Fitting a nanobody to a VRR-NUC domain

The site on this VRR-NUC domain-containing protein from Oxalobacteraceae poses a problem of mixed chemistry. A hydrophobic strand lies among helices and loops bearing aliphatic, aromatic and acidic side chains, so a binder has to cover greasy surface without stranding polar groups. All structures and outcomes here come from computation, and real binding may differ.

Target: MKRHDCMPPPKEHEIQATFIYWVRLAEKTDWRLRLLFAVPNAGKRTRAEAAWMLAEGLRAGVPDIMLPFPSGPFVGLAIEFKRPGETTSEKQDDYITLLVDAGWLVVICTDSEAAVRTVQDYLRQEK

Starting nanobody: QVQLVESGGGVVQTGDSLMLSCTVSGHSVSRLVVGWFRQTPRKQREFVAAITNLGDETIYGNSVKGRFTVSRDNAKNMVYLRMNSLKPEDTAVYFCAVSYVVTDDLDDPKNYNYWGQGTQVTVSS

Structure prediction before any mutation:
């Protein structure tokens, strides 16, 4: 269903879920998309749970979506979802810098259609 | 450390063409989004154009669309802004800027990590 012209902007997790729905359909005909995964950056946690996740290697600032498949001049694609008008945090900027230096393309998307287009454009690049 | 140096500014007449250059050092321009902005004393910094690192997609501000062209030369690590059909309203200090990320909001200066010092373009009537 197409969204209505006057609908309020969806929450970040709704944008991501809609995008993932598309990915699950598209991966049936494009095996490269089966490599795409989400990083569990969101959700309420107790202080103990947060500490435990950090101890197990969770890292602040990692983008929401990772696609570790090379295309064009890049070794992988990362997508960060943001509501319109929001900017990246300092921790996100720090990690994004490392990804870019390592050869990743990083894209910030404010709606699921932009994310779909990003993946399609990424995978169409010449080697 | 990324550094940006604009060049090619000057005084020209209405209707003339001018090409600005942005030399990038400290990082490969092929992996960056490059934007052009301009500033007059009485107004906020205005988005002019950008070229992305995904498929070399270009985006233009409404006031320059059809007259200006942004392009990239990865071998020289440079970005260009070709300005045609210049008008007195195009008079400004022009800045190049780079971003590590592609966003829908490339017209927002806050999304750019590094900025050049600017080059003056003056269009006489």
């Amino acid at each position: 269903m197409k969204r209505h012209d006057c609908m309020p902007p969806p929450k970040e997790h709704e944008i991501q879920a809609t995008f993932i729905y598309w990915v699950r359909l598209a991966e049936k005909t494009d095996w490269r998309l089966r490599l795409l995964f989400a990083v569990p950056n969101a959700g309420k946690r107790t202080r103990a749970e947060a500490a435990w996740m950090l101890a197990e290697g969770l890292r602040a600032g990692v983008p929401d979506i990772m696609l570790p498949f090379p295309s064009g001049p890049f070794v992988g694609l990362a997508i960060e979802f943001k509501r319109p008008g929001e900017t990246t945090s300092e921790k996100q900027d720090d990690y994004i810098t490392l990804l870019v230096d390592a050869g990743w393309l990083v894209v910030i998307c404010t709606d699921s259609e932009a994310a779909v287009r990003t993946v399609q454009d990424y995978l169409r690049q010449e080697k | 450390q990324v550094q940006l140096v604009e060049s090619g500014g000057g005084v020209v007449q209405t209707g003339d063409s001018l090409m600005l250059s942005c030399t990038v050092s400290g990082h490969s321009v092929s992996r960056l989004v490059v934007g052009w902005f301009r500033q007059t004393p009485r107004k906020q910094r205005e988005f002019v154009a950008a070229i992305t690192n995904l498929g070399d997609e270009t985006i233009y501000g409404n006031s320059v669309k059809g007259r200006f062209t942004v392009s990239r030369d990865n071998a020289k690590n440079m970005v260009y802004l070709r300005m045609n059909s210049l008008k007195p309203e195009d008079t400004a200090v022009y800045f190049c800027a780079v971003s590590y990320v592609v966003t829908d909001d490339l017209d927002d200066p806050k999304n750019y990590n590094y900025w050049g010092q600017g080059t003056q373009v003056t269009v006489s009537s």

Numbering runs sequentially along each chain, without an antibody scheme. At the start, the binder's CDR3 pairs with the target strand at V106 and I108, CDR2 lies against target F74, L105, D121 and Y122, and CDR1 hydrogen-bonds to target D101 and the P73 backbone. Edits always refer to the binder, and the starting design is the first lead.

Round 1. N53->D + N111->V comes out behind in the prediction. Binder N53, in CDR2, rests on target F74, while N111 in CDR3 has no consistent contact. A carboxylate may be unwelcome beside that ring, but the edited complex cannot be placed reliably, and neither edit can be singled out.

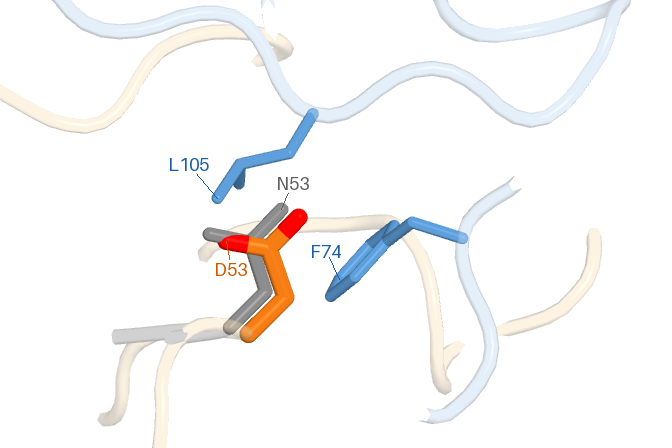
N53->D near target F74 and L105, with the old side chain in gray, the new one in orange and target residues in blue. The close-ups each come from a single predicted structure, whose polar contacts are dashed; the text follows the consensus of the predictions, so the two can differ.

Round 2. With L54->Y + V102->T, predicted affinity is lower. Binder L54 packs against target L105, D121 and Y122, and V102 lies on target V107 while its backbone bonds to V106 and I108. Both edits bring a hydroxyl to largely nonpolar contacts, which could be costly, though the new arrangement is too uncertain to read.

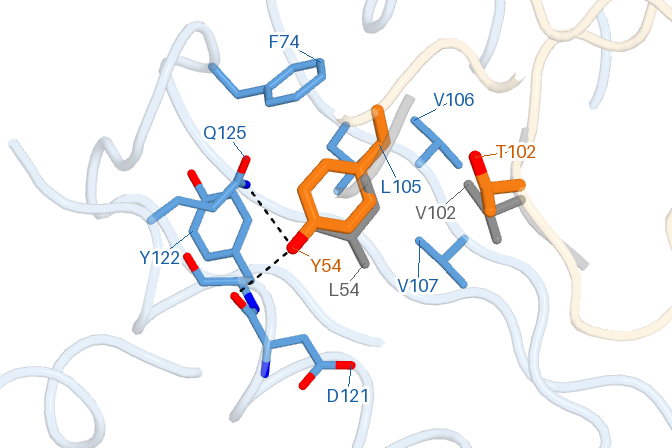
L54->Y + V102->T with target F74, L105, V106, V107 and Y122.

Round 3. L54->V + D104->S also falls behind in the prediction, again without a trustworthy pose. Valine shortens the reach toward target L105 and Y122. Serine removes a charge close to target D111, but replaces the side chain that hydrogen-bonds to T110. Either loss could matter.

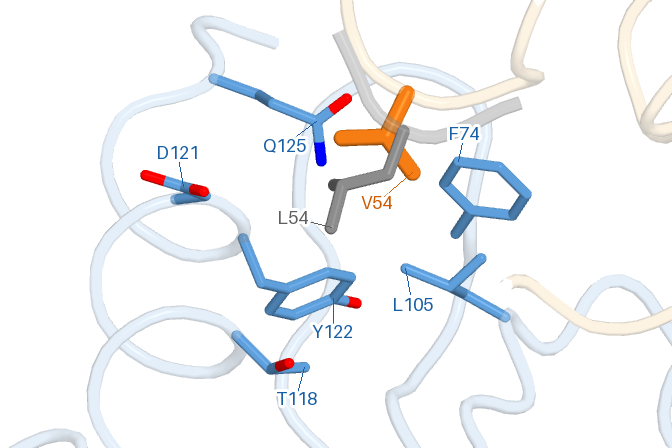
L54->V with target L105, D121 and Y122.

Round 4. N53->L leaves predicted affinity about level. Leucine keeps the contact with target F74 and adds L105, yet the extra hydrophobic contact brings no clear gain. The current lead keeps its asparagine.

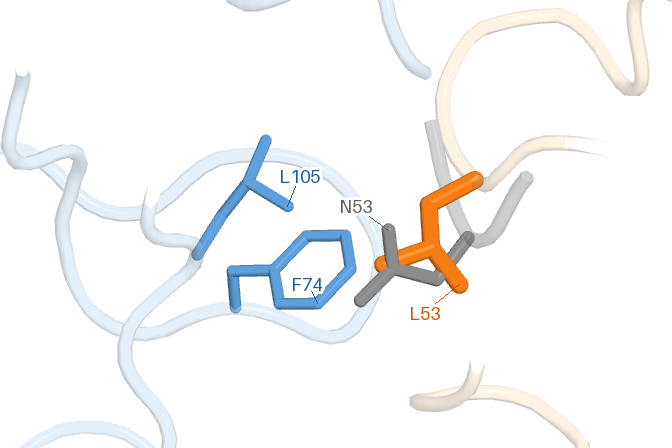
N53->L beside target F74 and L105.

Round 5. Predicted affinity is much higher with V102->L, which becomes the current lead. The partners are unchanged: backbone hydrogen bonds to target V106 and I108, and packing on V107. The longer side chain may fill the space beside the strand better, although the contacts alone do not explain so large a gain.

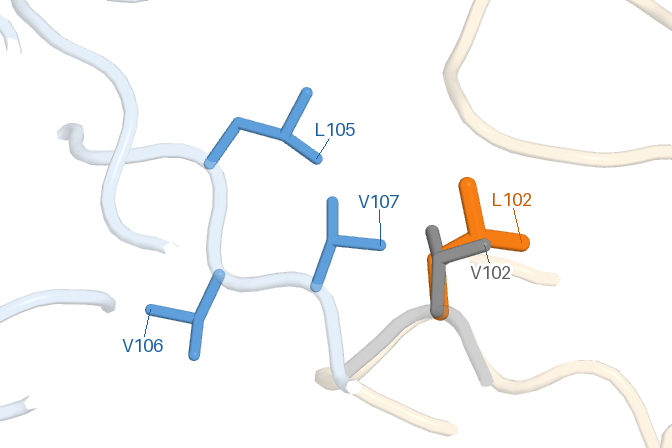
V102->L against target L105, V106 and V107.

Round 6. S30->H + T103->G makes little difference to the prediction and is not kept. In CDR1, histidine settles on target P73, which serine only grazes, and binder H27 regains its starting hydrogen bond to target D101. In CDR3, glycine gives up most of threonine's packing on target I108. These effects may cancel, or each may be small.

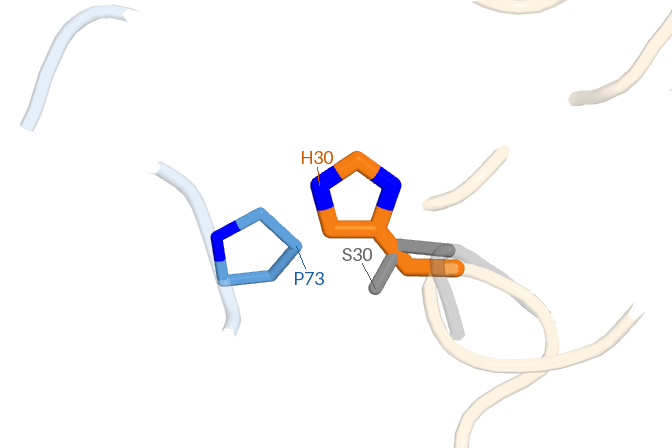
S30->H next to target P73.

Round 7. G55->N comes out roughly even in the prediction. This CDR2 glycine has no lasting contact, whereas asparagine hydrogen-bonds to the backbone of target D121. The bond may only repay the cost of displacing water, and glycine stays.

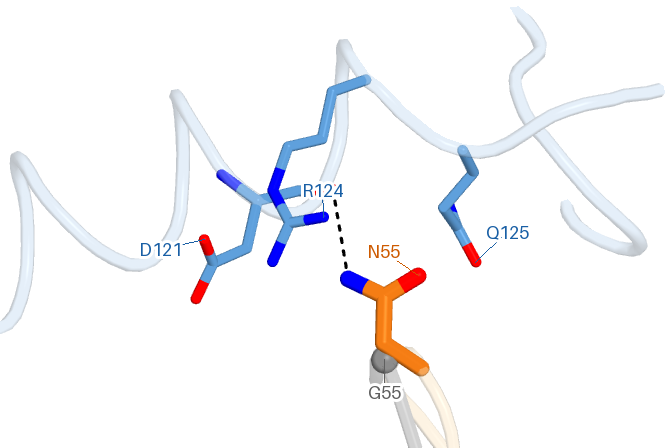
G55->N near target D121, R124 and Q125.

Round 8. R31->W + N53->S lands far behind in the prediction. Binder R31, in CDR1, bonds to the backbone of target P73 and packs on F74. Tryptophan packs on target F74 and G103 but loses that bond, while serine at 53 only brushes F74 and L105. Either weakening could account for the drop, which comes despite binder H27 bonding to target D101 again.

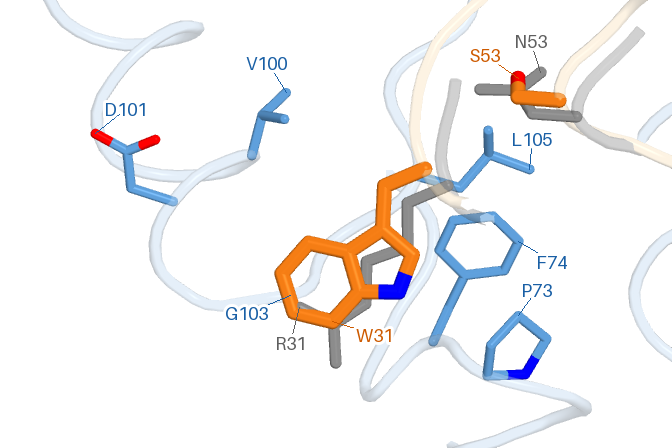
R31->W + N53->S around target P73, F74, G103 and L105.

Round 9. L54->F + V101->A comes out ahead in the prediction, and both edits enter the current lead. Leucine at 54 touches target L105, T118, D121, Y122 and Q125; phenylalanine keeps L105, D121 and Q125 and reaches F74, as binder R31 and N53 ease off that ring. In CDR3, alanine still packs on target V106 and I108, as valine does, and binder H27 recovers its bond to target D101. Aromatic packing is a plausible source of the gain, but this pair cannot establish it.

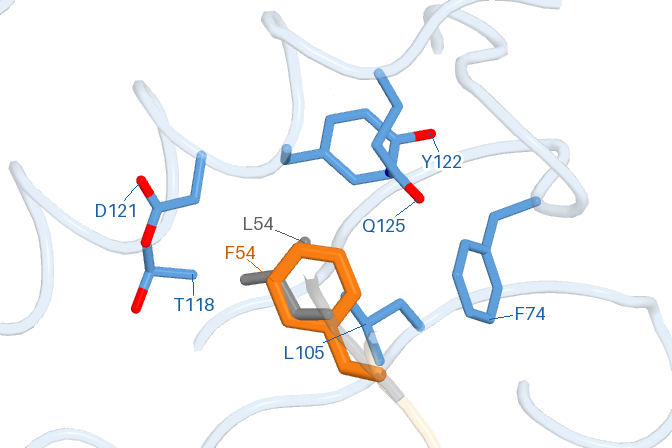
L54->F among target F74, L105, D121, Y122 and Q125.

Round 10. After F54->G + D105->S, predicted affinity is far lower. Glycine loses the ring's packing on target F74, L105, D121 and Q125, and merely skims P73 and F74. Binder D105, in CDR3, gives up only a faint contact with target G85, so the missing ring is the likelier cause.

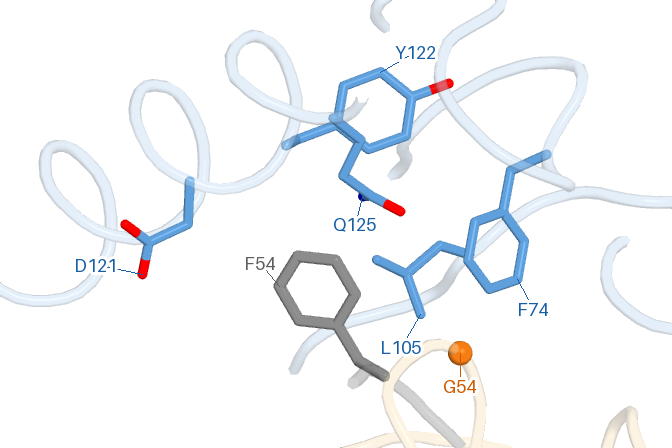
F54->G with target F74, L105, D121 and Q125.

Round 11. N53->R on its own puts the design far behind in the prediction. Asparagine now sits lightly against target F74 and L105, and with arginine no dependable pose emerges. Since leucine was tolerated earlier, the trouble is probably charge or greater length beside this hydrophobic patch.

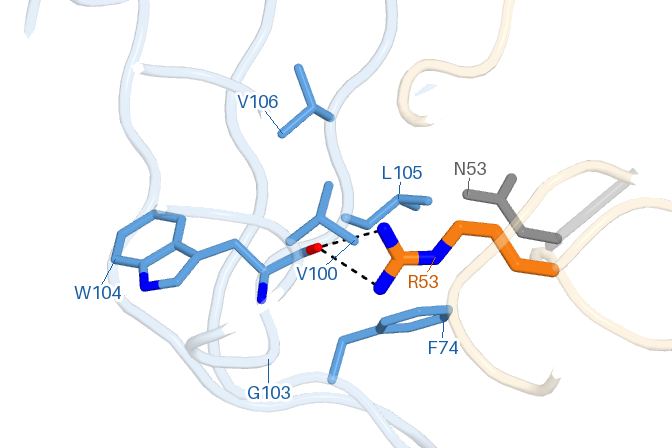
N53->R near target F74, V100 and L105.

Round 12. Y100->L + A101->V gives a lower predicted affinity. Binder Y100, in CDR3, lies on the target helix at T97 and V100, and A101 on the strand at V106 and I108. Both replacements keep those partners and add target I96. More contacts evidently need not mean a better fit; perhaps the flat ring suits the helix, or two branched side chains crowd each other.

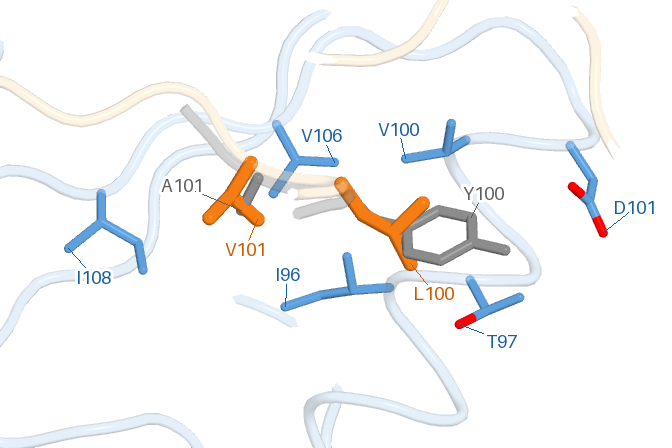
Y100->L + A101->V against target I96, T97, V100, V106 and I108.

Round 13. The prediction places N53->R + L102->M well behind the current lead. The model no longer settles on a pose, so the fate of binder L102's strand pairing and its packing on target V107 is unknown. Arginine alone already causes a large drop, so this says little about methionine.

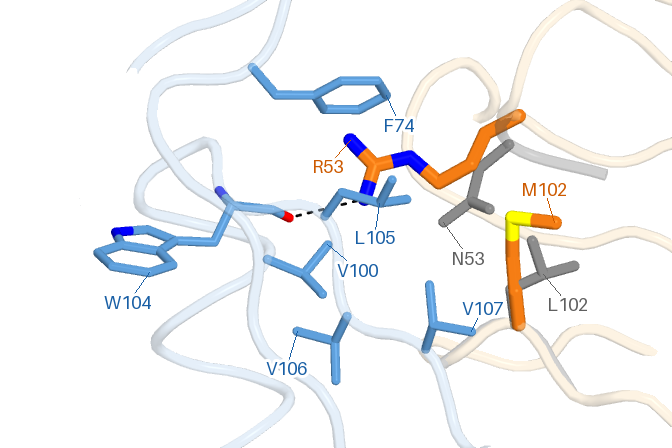
N53->R + L102->M with target F74, L105, V106 and V107.

Round 14. Predicted affinity is higher for L102->I + T103->P, and both edits are carried forward. Isoleucine preserves the backbone bonds to target V106 and I108 and extends the packing from V107 to L105. Proline, like threonine, only grazes target I108, while binder D104 gains packing on target T110. Isoleucine favors strand geometry and proline may stiffen the loop, but their shares cannot be separated.

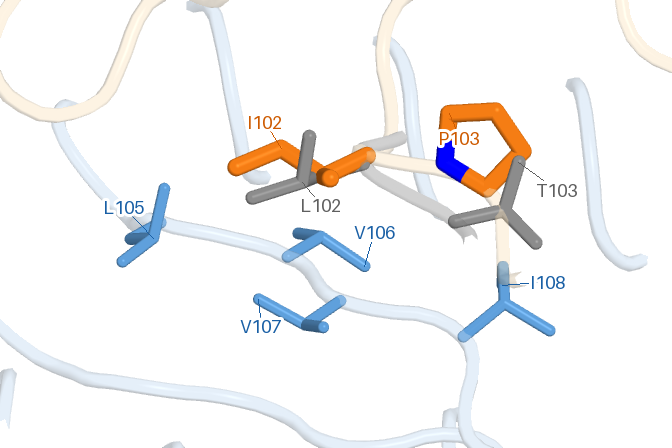
L102->I + T103->P along the target strand from L105 to I108.

Round 15. F54->L comes out behind in the prediction. Phenylalanine here spans target F74, L105, D121, Y122 and Q125, whereas leucine holds only L105 and Q125. Binder R31 also loses a bond to the target D101 backbone, and binder A101 its packing on target I96. This single edit supports a real role for the ring in the model, perhaps partly in seating the neighboring loops.

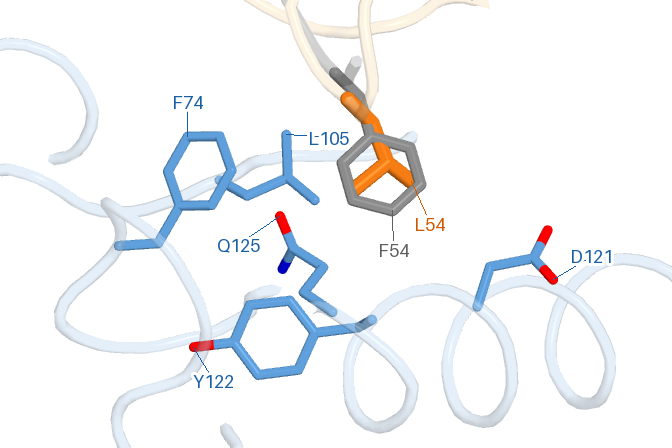
F54->L among target F74, L105, D121, Y122 and Q125.

The best design is the one from round 14, carrying L54->F + V101->A + V102->I + T103->P relative to the start. Its predicted affinity is far higher than the starting nanobody's, and its interface is modelled with moderate confidence.

Final nanobody: QVQLVESGGGVVQTGDSLMLSCTVSGHSVSRLVVGWFRQTPRKQREFVAAITNFGDETIYGNSVKGRFTVSRDNAKNMVYLRMNSLKPEDTAVYFCAVSYAIPDDLDDPKNYNYWGQGTQVTVSS

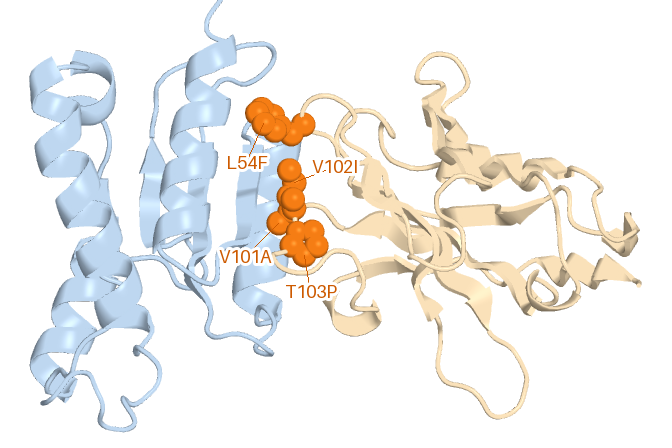
The whole final complex, with the target in pale blue, the binder in pale orange and side chains that differ from the start as orange spheres.

The predictions favor a binder that pairs its CDR3 backbone with target V106 and I108 and covers the hydrophobic surface around them. Binder position 102 does best with leucine or isoleucine over target V107, and position 54 with phenylalanine between target F74, L105 and the helix bearing Y122. Alanine suffices at 101, tyrosine at 100 covers target T97 and V100, and proline is accommodated at 103.

Around that core, the best model has binder H27 and R31 bonding to target D101, N113 to target D93, and the D104 backbone to target I108. Binder position 53 accepts neutral asparagine or leucine, and arginine there is the clearest thing to avoid. Shrinking 54 is also disfavored, as, on the weaker evidence of paired edits, are hydroxyls at 54 or 102, aspartate at 53 and replacing R31 or Y100. An added hydrogen bond at 55 brings no clear predicted benefit.